Mutations in a minibinder against a polyketide cyclase

The target was a polyketide cyclase from the TACK group, or possibly one domain of it.

Target sequence: MTRIVQQFEVAAPPEKVFATISVPEKWPRWSTFVKQATSHGSTAHWIYDLGGMKVQSDSEIAELKENKVYEFRQTKGFMKEGDTRIEIHPSRKGSEVTWVTKYTLPYSYLGRLVDKLRAGKMFDKAIEDSVKNLKELLER

Starting binder sequence: DDEQLEEIAKLLLLYARSSEDPEEMYEKIFRVFKEVLEEEREELGLSEEEVEAQDRHYEEFKEYMEEQSKKYKKKKKEKEKEKEE

The predicted pose of the binder on its target:
């Protein structure tokens, strides 16, 4: 299992942050890797654009606490397991956000391959760039 | 399954294209893949059937990577021609 952790501060109140990140349809506005997302109740369908290659997944909400927690878990996609949890806490400058993505690849040798190549850096960079865009969107 | 293997291959091809030396990384992917399979065979004491399954997965991965690499190069050439027109 691989973990990606990003912790950052946004000069916007938790309500504004949550209203943006908890709505899949809004992710293309700030995310570098989500081209389109649609939701239906507690489920969502995601279309990613990875350098011109389109990849899809389905998810379900694992935890939703208004203005505090948005967590979704892969139900269909290229990973054996995948989960993203975003926690929002008030801070002096607005909000402090913790983003944790956890994933497991379907075969042990694919996990070893990705690790040896350090290819997981692509996910780190995509999240990091998206966080920068999110801050720019919300701090206006 | 086969769809998951193809999606991982897409990821690794994108990784190679984004590297400082795309051709070197592309070749490294295959070399490291073989190393990982040999390591698992030694560590887990895989049966003949398990080794054959790994070999099939490697060949499917290789074929998919080669097909996608050719499509990418073809699309890149077409884009360059369109810009010149």
């Amino acid at each position: 299992m691989t973990r990606i952790v990003q912790q950052f501060e946004v000069a916007a109140p938790p309500e504004k942050v949550f209203a943006t990140i908890s709505v899949p349809e809004k992710w293309p506005r700030w995310s570098t890797f989500v081209k389109q997302a649609t939701s239906h109740g507690s489920t969502a369908h995601w279309i990613y654009d990875l350098g011109g290659m389109k990849v899809q997944s389905d998810s379900e909400i694992a935890e939703l606490k208004e203005n505090k927690v948005y967590e979704f878990r892969q139900t269909k996609g290229f990973m054996k397991e995948g989960d993203t949890r975003i926690e929002i806490h008030p801070s002096r400058k607005g909000s402090e956000v913790t983003w944790v993505t956890k994933y497991t690849l379907p075969y042990s040798y694919l996990g070893r391959l990705v690790d040896k190549l350090r290819a997981g850096k692509m996910f780190d960079k995509a999240i990091e760039d998206s966080v920068k865009n999110l801050k720019e969107l919300l701090e206006r | 399954d086969d769809e998951q293997l193809e999606e991982i291959a897409k990821l690794l091809l994108l990784y190679a294209r984004s590297s400082e030396d795309p051709e070197e990384m592309y070749e490294k992917i295959f070399r490291v893949f073989k190393e990982v399979l040999e390591e698992e065979r030694e560590e887990l004491g895989l049966s003949e059937e398990e080794v054959e399954a790994q070999d099939r997965h490697y060949e499917e991965f290789k074929e998919y990577m080669e097909e996608q690499s050719k499509k990418y190069k073809k699309k890149k050439k077409e884009k360059e021609k369109e810009k010149e027109e």

All structures and effects were computed by a predictive model, and none was confirmed by experiment.

1. The first design carried E39->Q in binder helix 2, where the glutamate had formed a salt bridge with target K116. Predicted binding was essentially unchanged, and the starting design remained the running best. Q39 hydrogen-bonded to the same lysine, suggesting that a neutral polar contact could stand in for the charge pair.

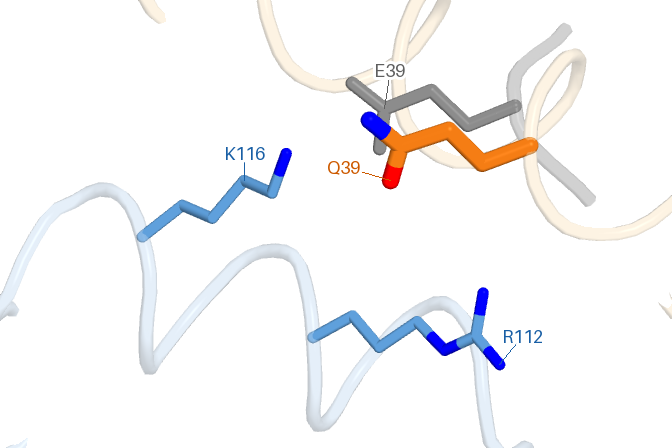
Binder E39->Q beside target R112 and K116, with the old side chain gray, the new one orange and target residues blue. Throughout, dashed lines are the polar contacts of just the one model drawn; some don't hold up in repeat predictions, and the text doesn't count them.

2. E35->R and E43->K reversed two charges on helix 2. Binder E35 had made no consistent target contact, whereas E43 had formed a salt bridge with target R112. The result was a large predicted loss. The binder could no longer be placed reliably, perhaps because the added positive charges repelled target R112 and K116, though the two mutations' shares were unresolved.

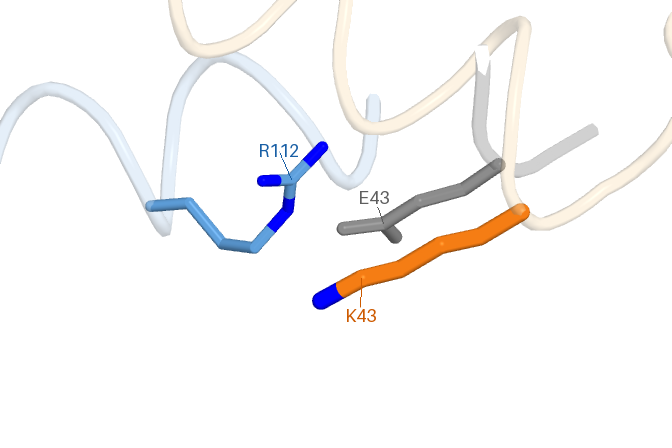
Binder E43->K beside target R112.

3. E43->L put a hydrophobic residue in place of the same binder glutamate, the partner of target R112. A predicted loss followed, again without a dependable binding pose. Leucine can neither pair with arginine's charge nor hydrogen-bond through its side chain, so the position may have favored a polar residue.

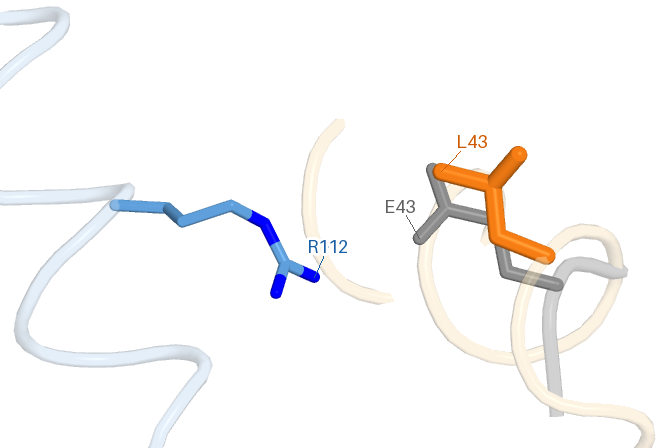
Binder E43->L beside target R112.

4. Binder E40 had rested against target S108, Y109 and R112, with hydrogen bonds to S108 and the Y109 backbone and a salt bridge to R112. The mutation E40->R produced a large predicted loss and left the pose uncertain. A long, positive side chain probably fitted poorly at the start of this target helix, near both an exposed backbone amide and another arginine.

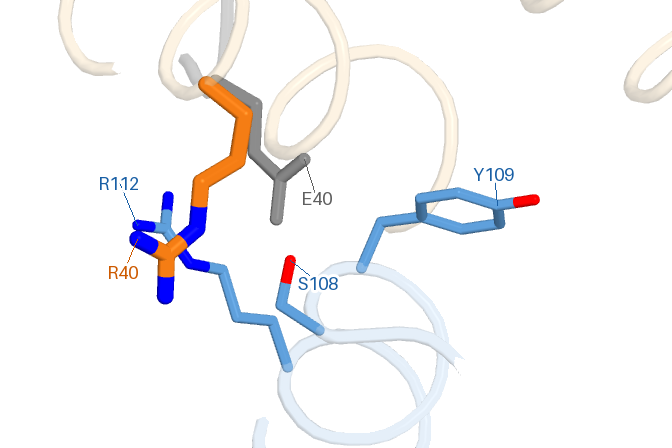
Binder E40->R laid onto the earlier pose, with target S108, Y109 and R112.

5. L5->I and E7->Q were combined in helix 1, where L5 had touched target L110 and E7 had lain against target V55 and F78. The pair gave a predicted gain and became the running best. I5 touched target Y107, and Q7 retained F78. Binder L12 also reached target L117 and binder E39 added a salt bridge to target R112, while binder Q4 lost F78. Removing a charge beside hydrophobic residues may have helped, but neither mutation was tested alone.

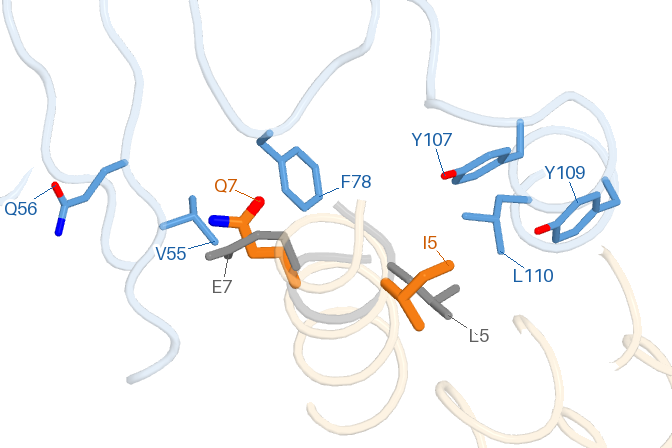
Binder L5->I and E7->Q with target V55, Q56, F78, Y107, Y109 and L110.

6. M25->K replaced a helix 2 methionine that had only grazed target L117. This design showed a predicted loss. K25 made no lasting target contact, and binder Y15 lost both its hydrogen bond to the target R118 backbone and its contact with M122. The methionine may have served indirectly, supporting the packing that positioned Y15.

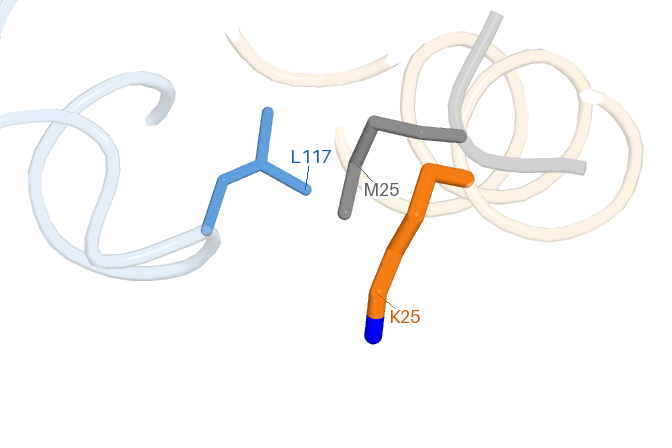
Binder M25->K beside target L117.

7. In helix 3, Q54->F introduced an aromatic ring where glutamine had leaned on target Y109. The predicted loss was large. With no reliable pose, contacts could not explain it, although the rigid ring might have crowded Y109 or the neighboring binder helix.

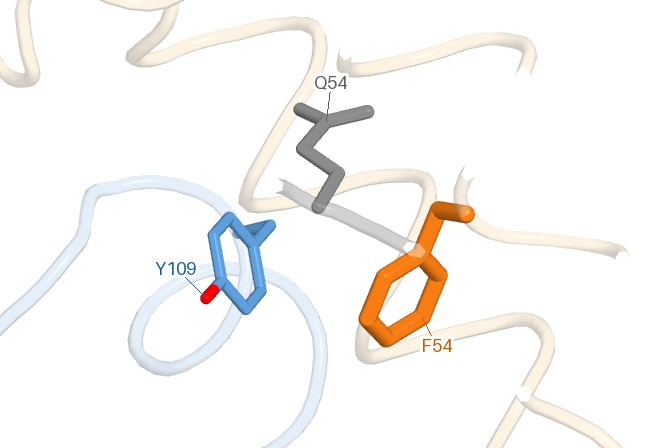
Binder Q54->F laid onto the earlier pose, with target Y109.

8. Q4->M and K10->I made helix 1 more hydrophobic at positions that had touched target P106 and M53, respectively. Together they brought a predicted loss. Both contacts survived, and M4 added target F78, so the contacts offered no clear reason for the decline.

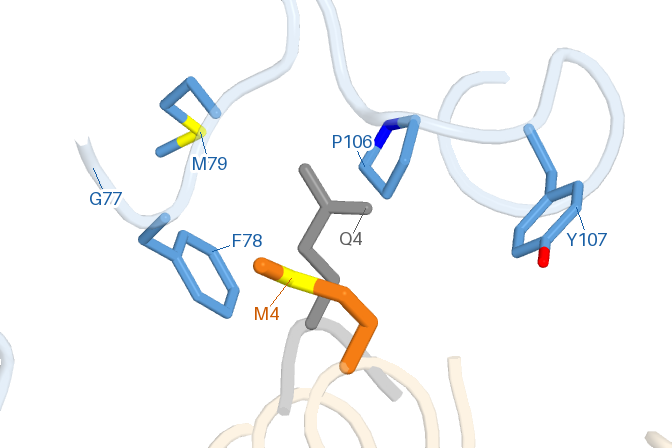
Binder Q4->M with target G77, F78, M79, P106 and Y107.

9. Q7->K placed a positive charge where the binder's glutamine had met target F78. The outcome was a predicted loss, although K7 still touched that ring. A charge may have been harder to accommodate than a neutral amide beside this hydrophobic patch.

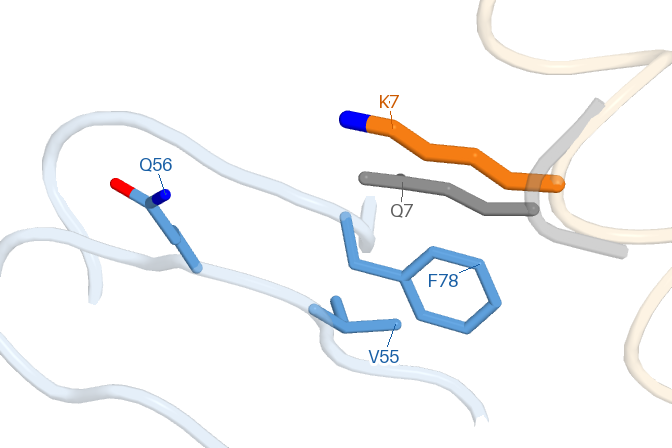
Binder Q7->K with target V55, Q56 and F78.

10. A53->L enlarged a helix 3 residue that had no regular contact with the target. It yielded a predicted gain and joined I5 and Q7 in the running best. L53 also stayed clear of the target, but binder Q4 regained target F78 and hydrogen-bonded to its backbone, and binder Q7 bonded to the backbone of target K54. Binder F33 lost target L110. The benefit was presumably indirect, perhaps through altered packing among the binder's helices.

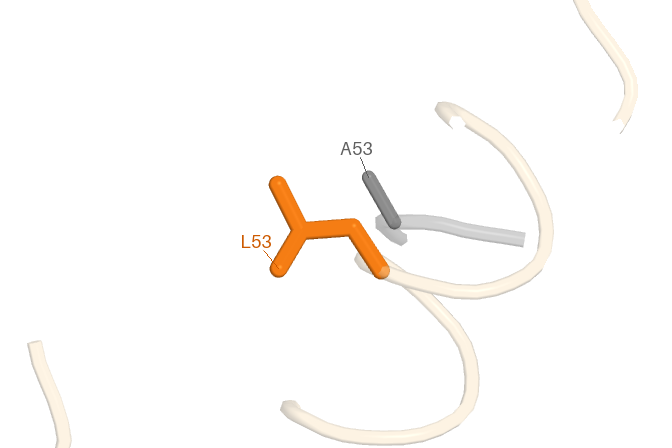
Binder A53->L, with no target residue near enough to be drawn.

11. K10->F and Y15->V were made together in helix 1. K10 had touched target M53, while Y15 had nestled among target L117, R118, A119 and M122 and hydrogen-bonded to the backbones of the first two. A large predicted loss resulted. F10 met target L50 and V55, V15 met target F33, M122 and F123, and binder Y64 reached target M53, suggesting a shifted pose. Binder Q4 and Q7 lost their bonds to the target backbone. Removing the tyrosine plausibly unseated the helix, though F10 may have contributed.

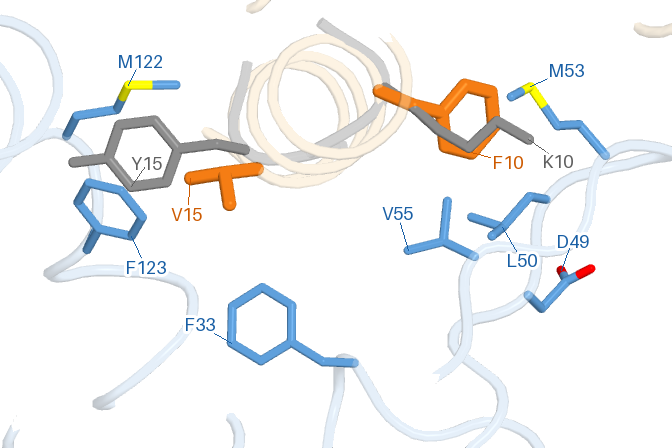
Binder K10->F and Y15->V, with the old binder laid onto the new pose, near target F33, L50, M53, V55, M122 and F123.

12. The next design paired L11->H with Y15->R. Binder L11 had sat against target M53, M122 and F123, and Y15 had held the target's L117 to A119 segment and M122. This too was a large predicted loss, and no trustworthy pose emerged. Two strongly polar side chains probably suited this largely hydrophobic surface poorly, but their effects could not be separated.

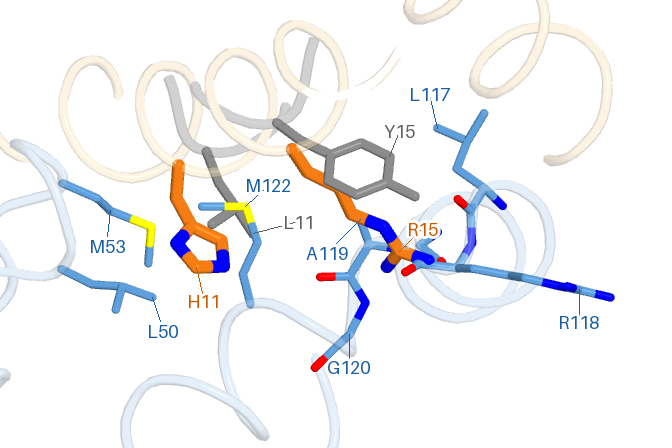
Binder L11->H and Y15->R laid onto the earlier pose, near target M53, L117, R118, A119 and M122.

13. L14->M exchanged a branched helix 1 side chain, in contact with target G51 and M122, for a more flexible one. It led to a predicted loss. M14 lay along target G51, G52 and M53 and no longer touched M122, while binder Q4 and Q7 lost their hydrogen bonds to the target backbone. Leucine's shape may have kept the helix better seated.

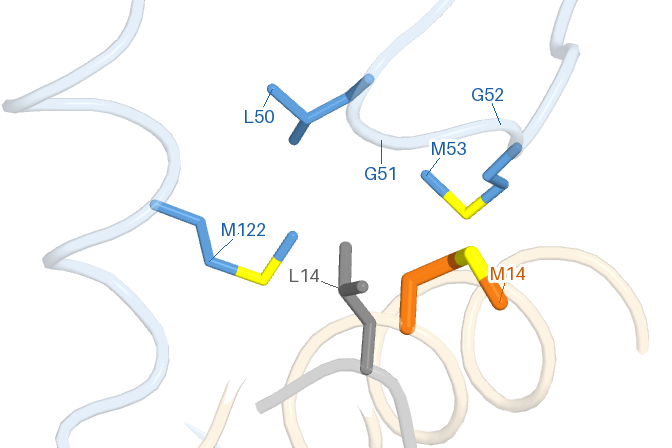
Binder L14->M with target L50, G51, G52, M53 and M122.

14. Q7->E and K10->E put two acidic residues on helix 1. Q7 had touched target V55 and F78 and bonded to the K54 backbone, and K10 had touched target M53. The combination registered a predicted loss. E7 kept only F78, E10 kept M53, and binder Q4 lost its hold on F78. Glutamate cannot donate a hydrogen bond as glutamine can, which may explain part of the effect.

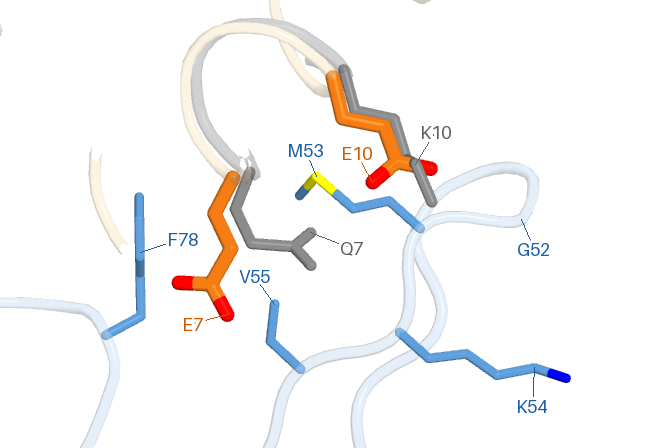
Binder Q7->E and K10->E with target G52, M53, K54, V55 and F78.

15. Y15->I changed only the binder tyrosine that had bonded to the backbones of target L117 and R118 and touched A119 and M122. On its own it caused a large predicted loss. I15 retained L117 and A119 but neither hydrogen bond, and contacts rearranged as far away as binder D1 and Q4. As all three designs lacking Y15 fared much worse, the ring's reach and its hydroxyl probably mattered beyond simple hydrophobicity.

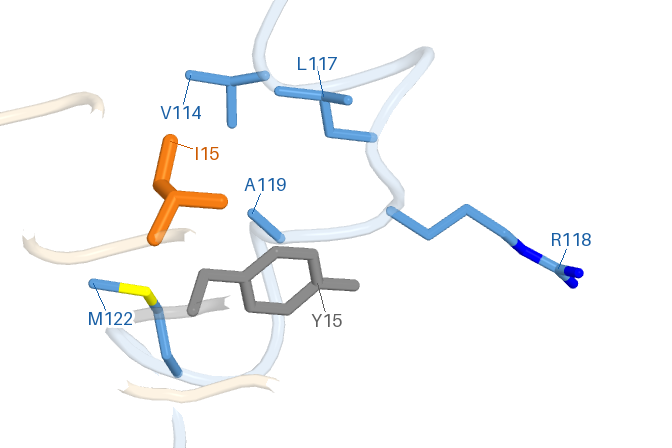
Binder Y15->I with target V114, L117, R118, A119 and M122.

16. L11->F enlarged the helix 1 residue that had contacted target M53, M122 and F123. A predicted gain made this design the running best. F11 kept all three partners and added target G51 and A119, while binder Y15 gained target K121. The broad ring apparently filled the hydrophobic space more completely, and methionine and phenylalanine are generally good neighbors for aromatic groups.

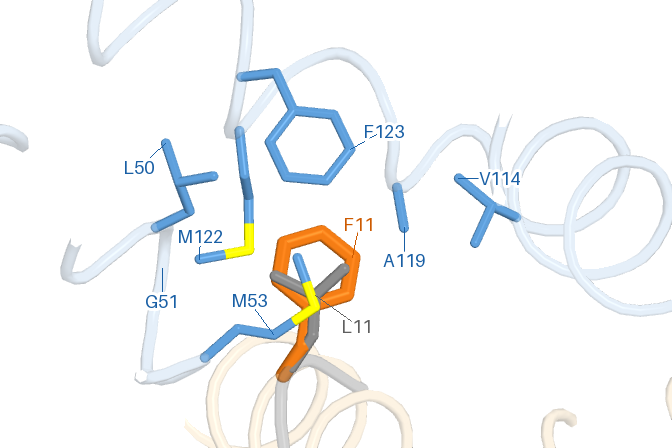
Binder L11->F with target L50, G51, M53, V114, A119, M122 and F123.

17. E40->Q and E43->Q neutralized two charges on helix 2. E40 had touched target S108, Y109 and R112, hydrogen-bonding to the first two, and E43 had formed a salt bridge with R112. There was no appreciable predicted change, and the running best was retained. Q40 kept the S108 bond and the Y109 contact, Q43 had no stable partner, and binder V36 lost target K116. Polar side chains thus seemed sufficient here, even without negative charge.

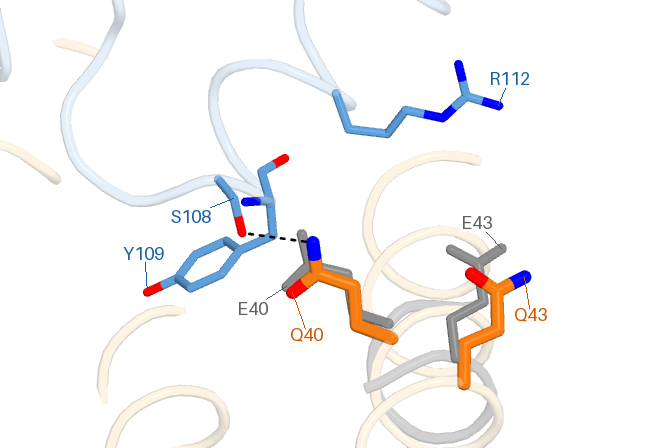
Binder E40->Q and E43->Q with target S108, Y109 and R112.

The best design overall was design 16, which carried L5->I, E7->Q, L11->F and A53->L. It showed a large predicted gain over the start and had a confidently modelled interface.

Final binder sequence: DDEQIEQIAKFLLLYARSSEDPEEMYEKIFRVFKEVLEEEREELGLSEEEVELQDRHYEEFKEYMEEQSKKYKKKKKEKEKEKEE

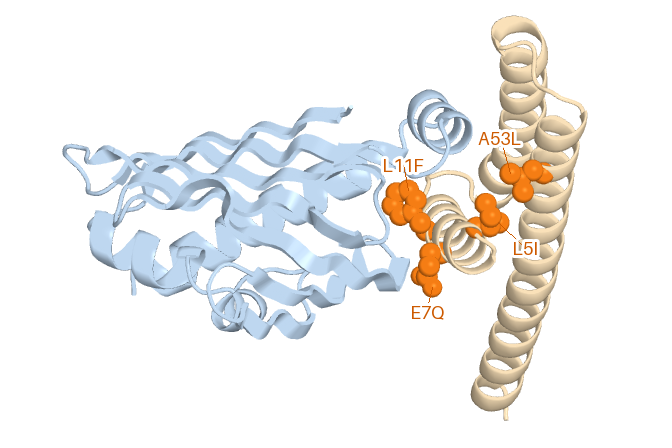
The final complex, with the target pale blue, the binder pale orange and side chains that differ from the start as orange spheres.

Against this target, the predictions favored two aromatic anchors on binder helix 1: phenylalanine at position 11, against target M53, M122 and F123, and tyrosine at 15, bonded to the backbone of target L117 and R118. Leucine was preferred to methionine at binder position 14, and neutral glutamine appeared best at 7. Isoleucine at 5 was favored only as part of a pair. Binder I8, L12, V32, F33 and V36 covered the target helix from Y109 to L117 with hydrophobic side chains, but were never varied.

Near target S108, R112 and K116, the predictions accepted glutamate or glutamine at binder positions 39, 40 and 43. They also favored binder M25 and L53, probably as structural support. They argued against positive charge at binder positions 7, 25 and 40, leucine at 43, phenylalanine at 54 and every tested replacement of Y15. Basic residues at 35 and 43, and hydrophobic ones at 4 and 10, were disfavored as pairs.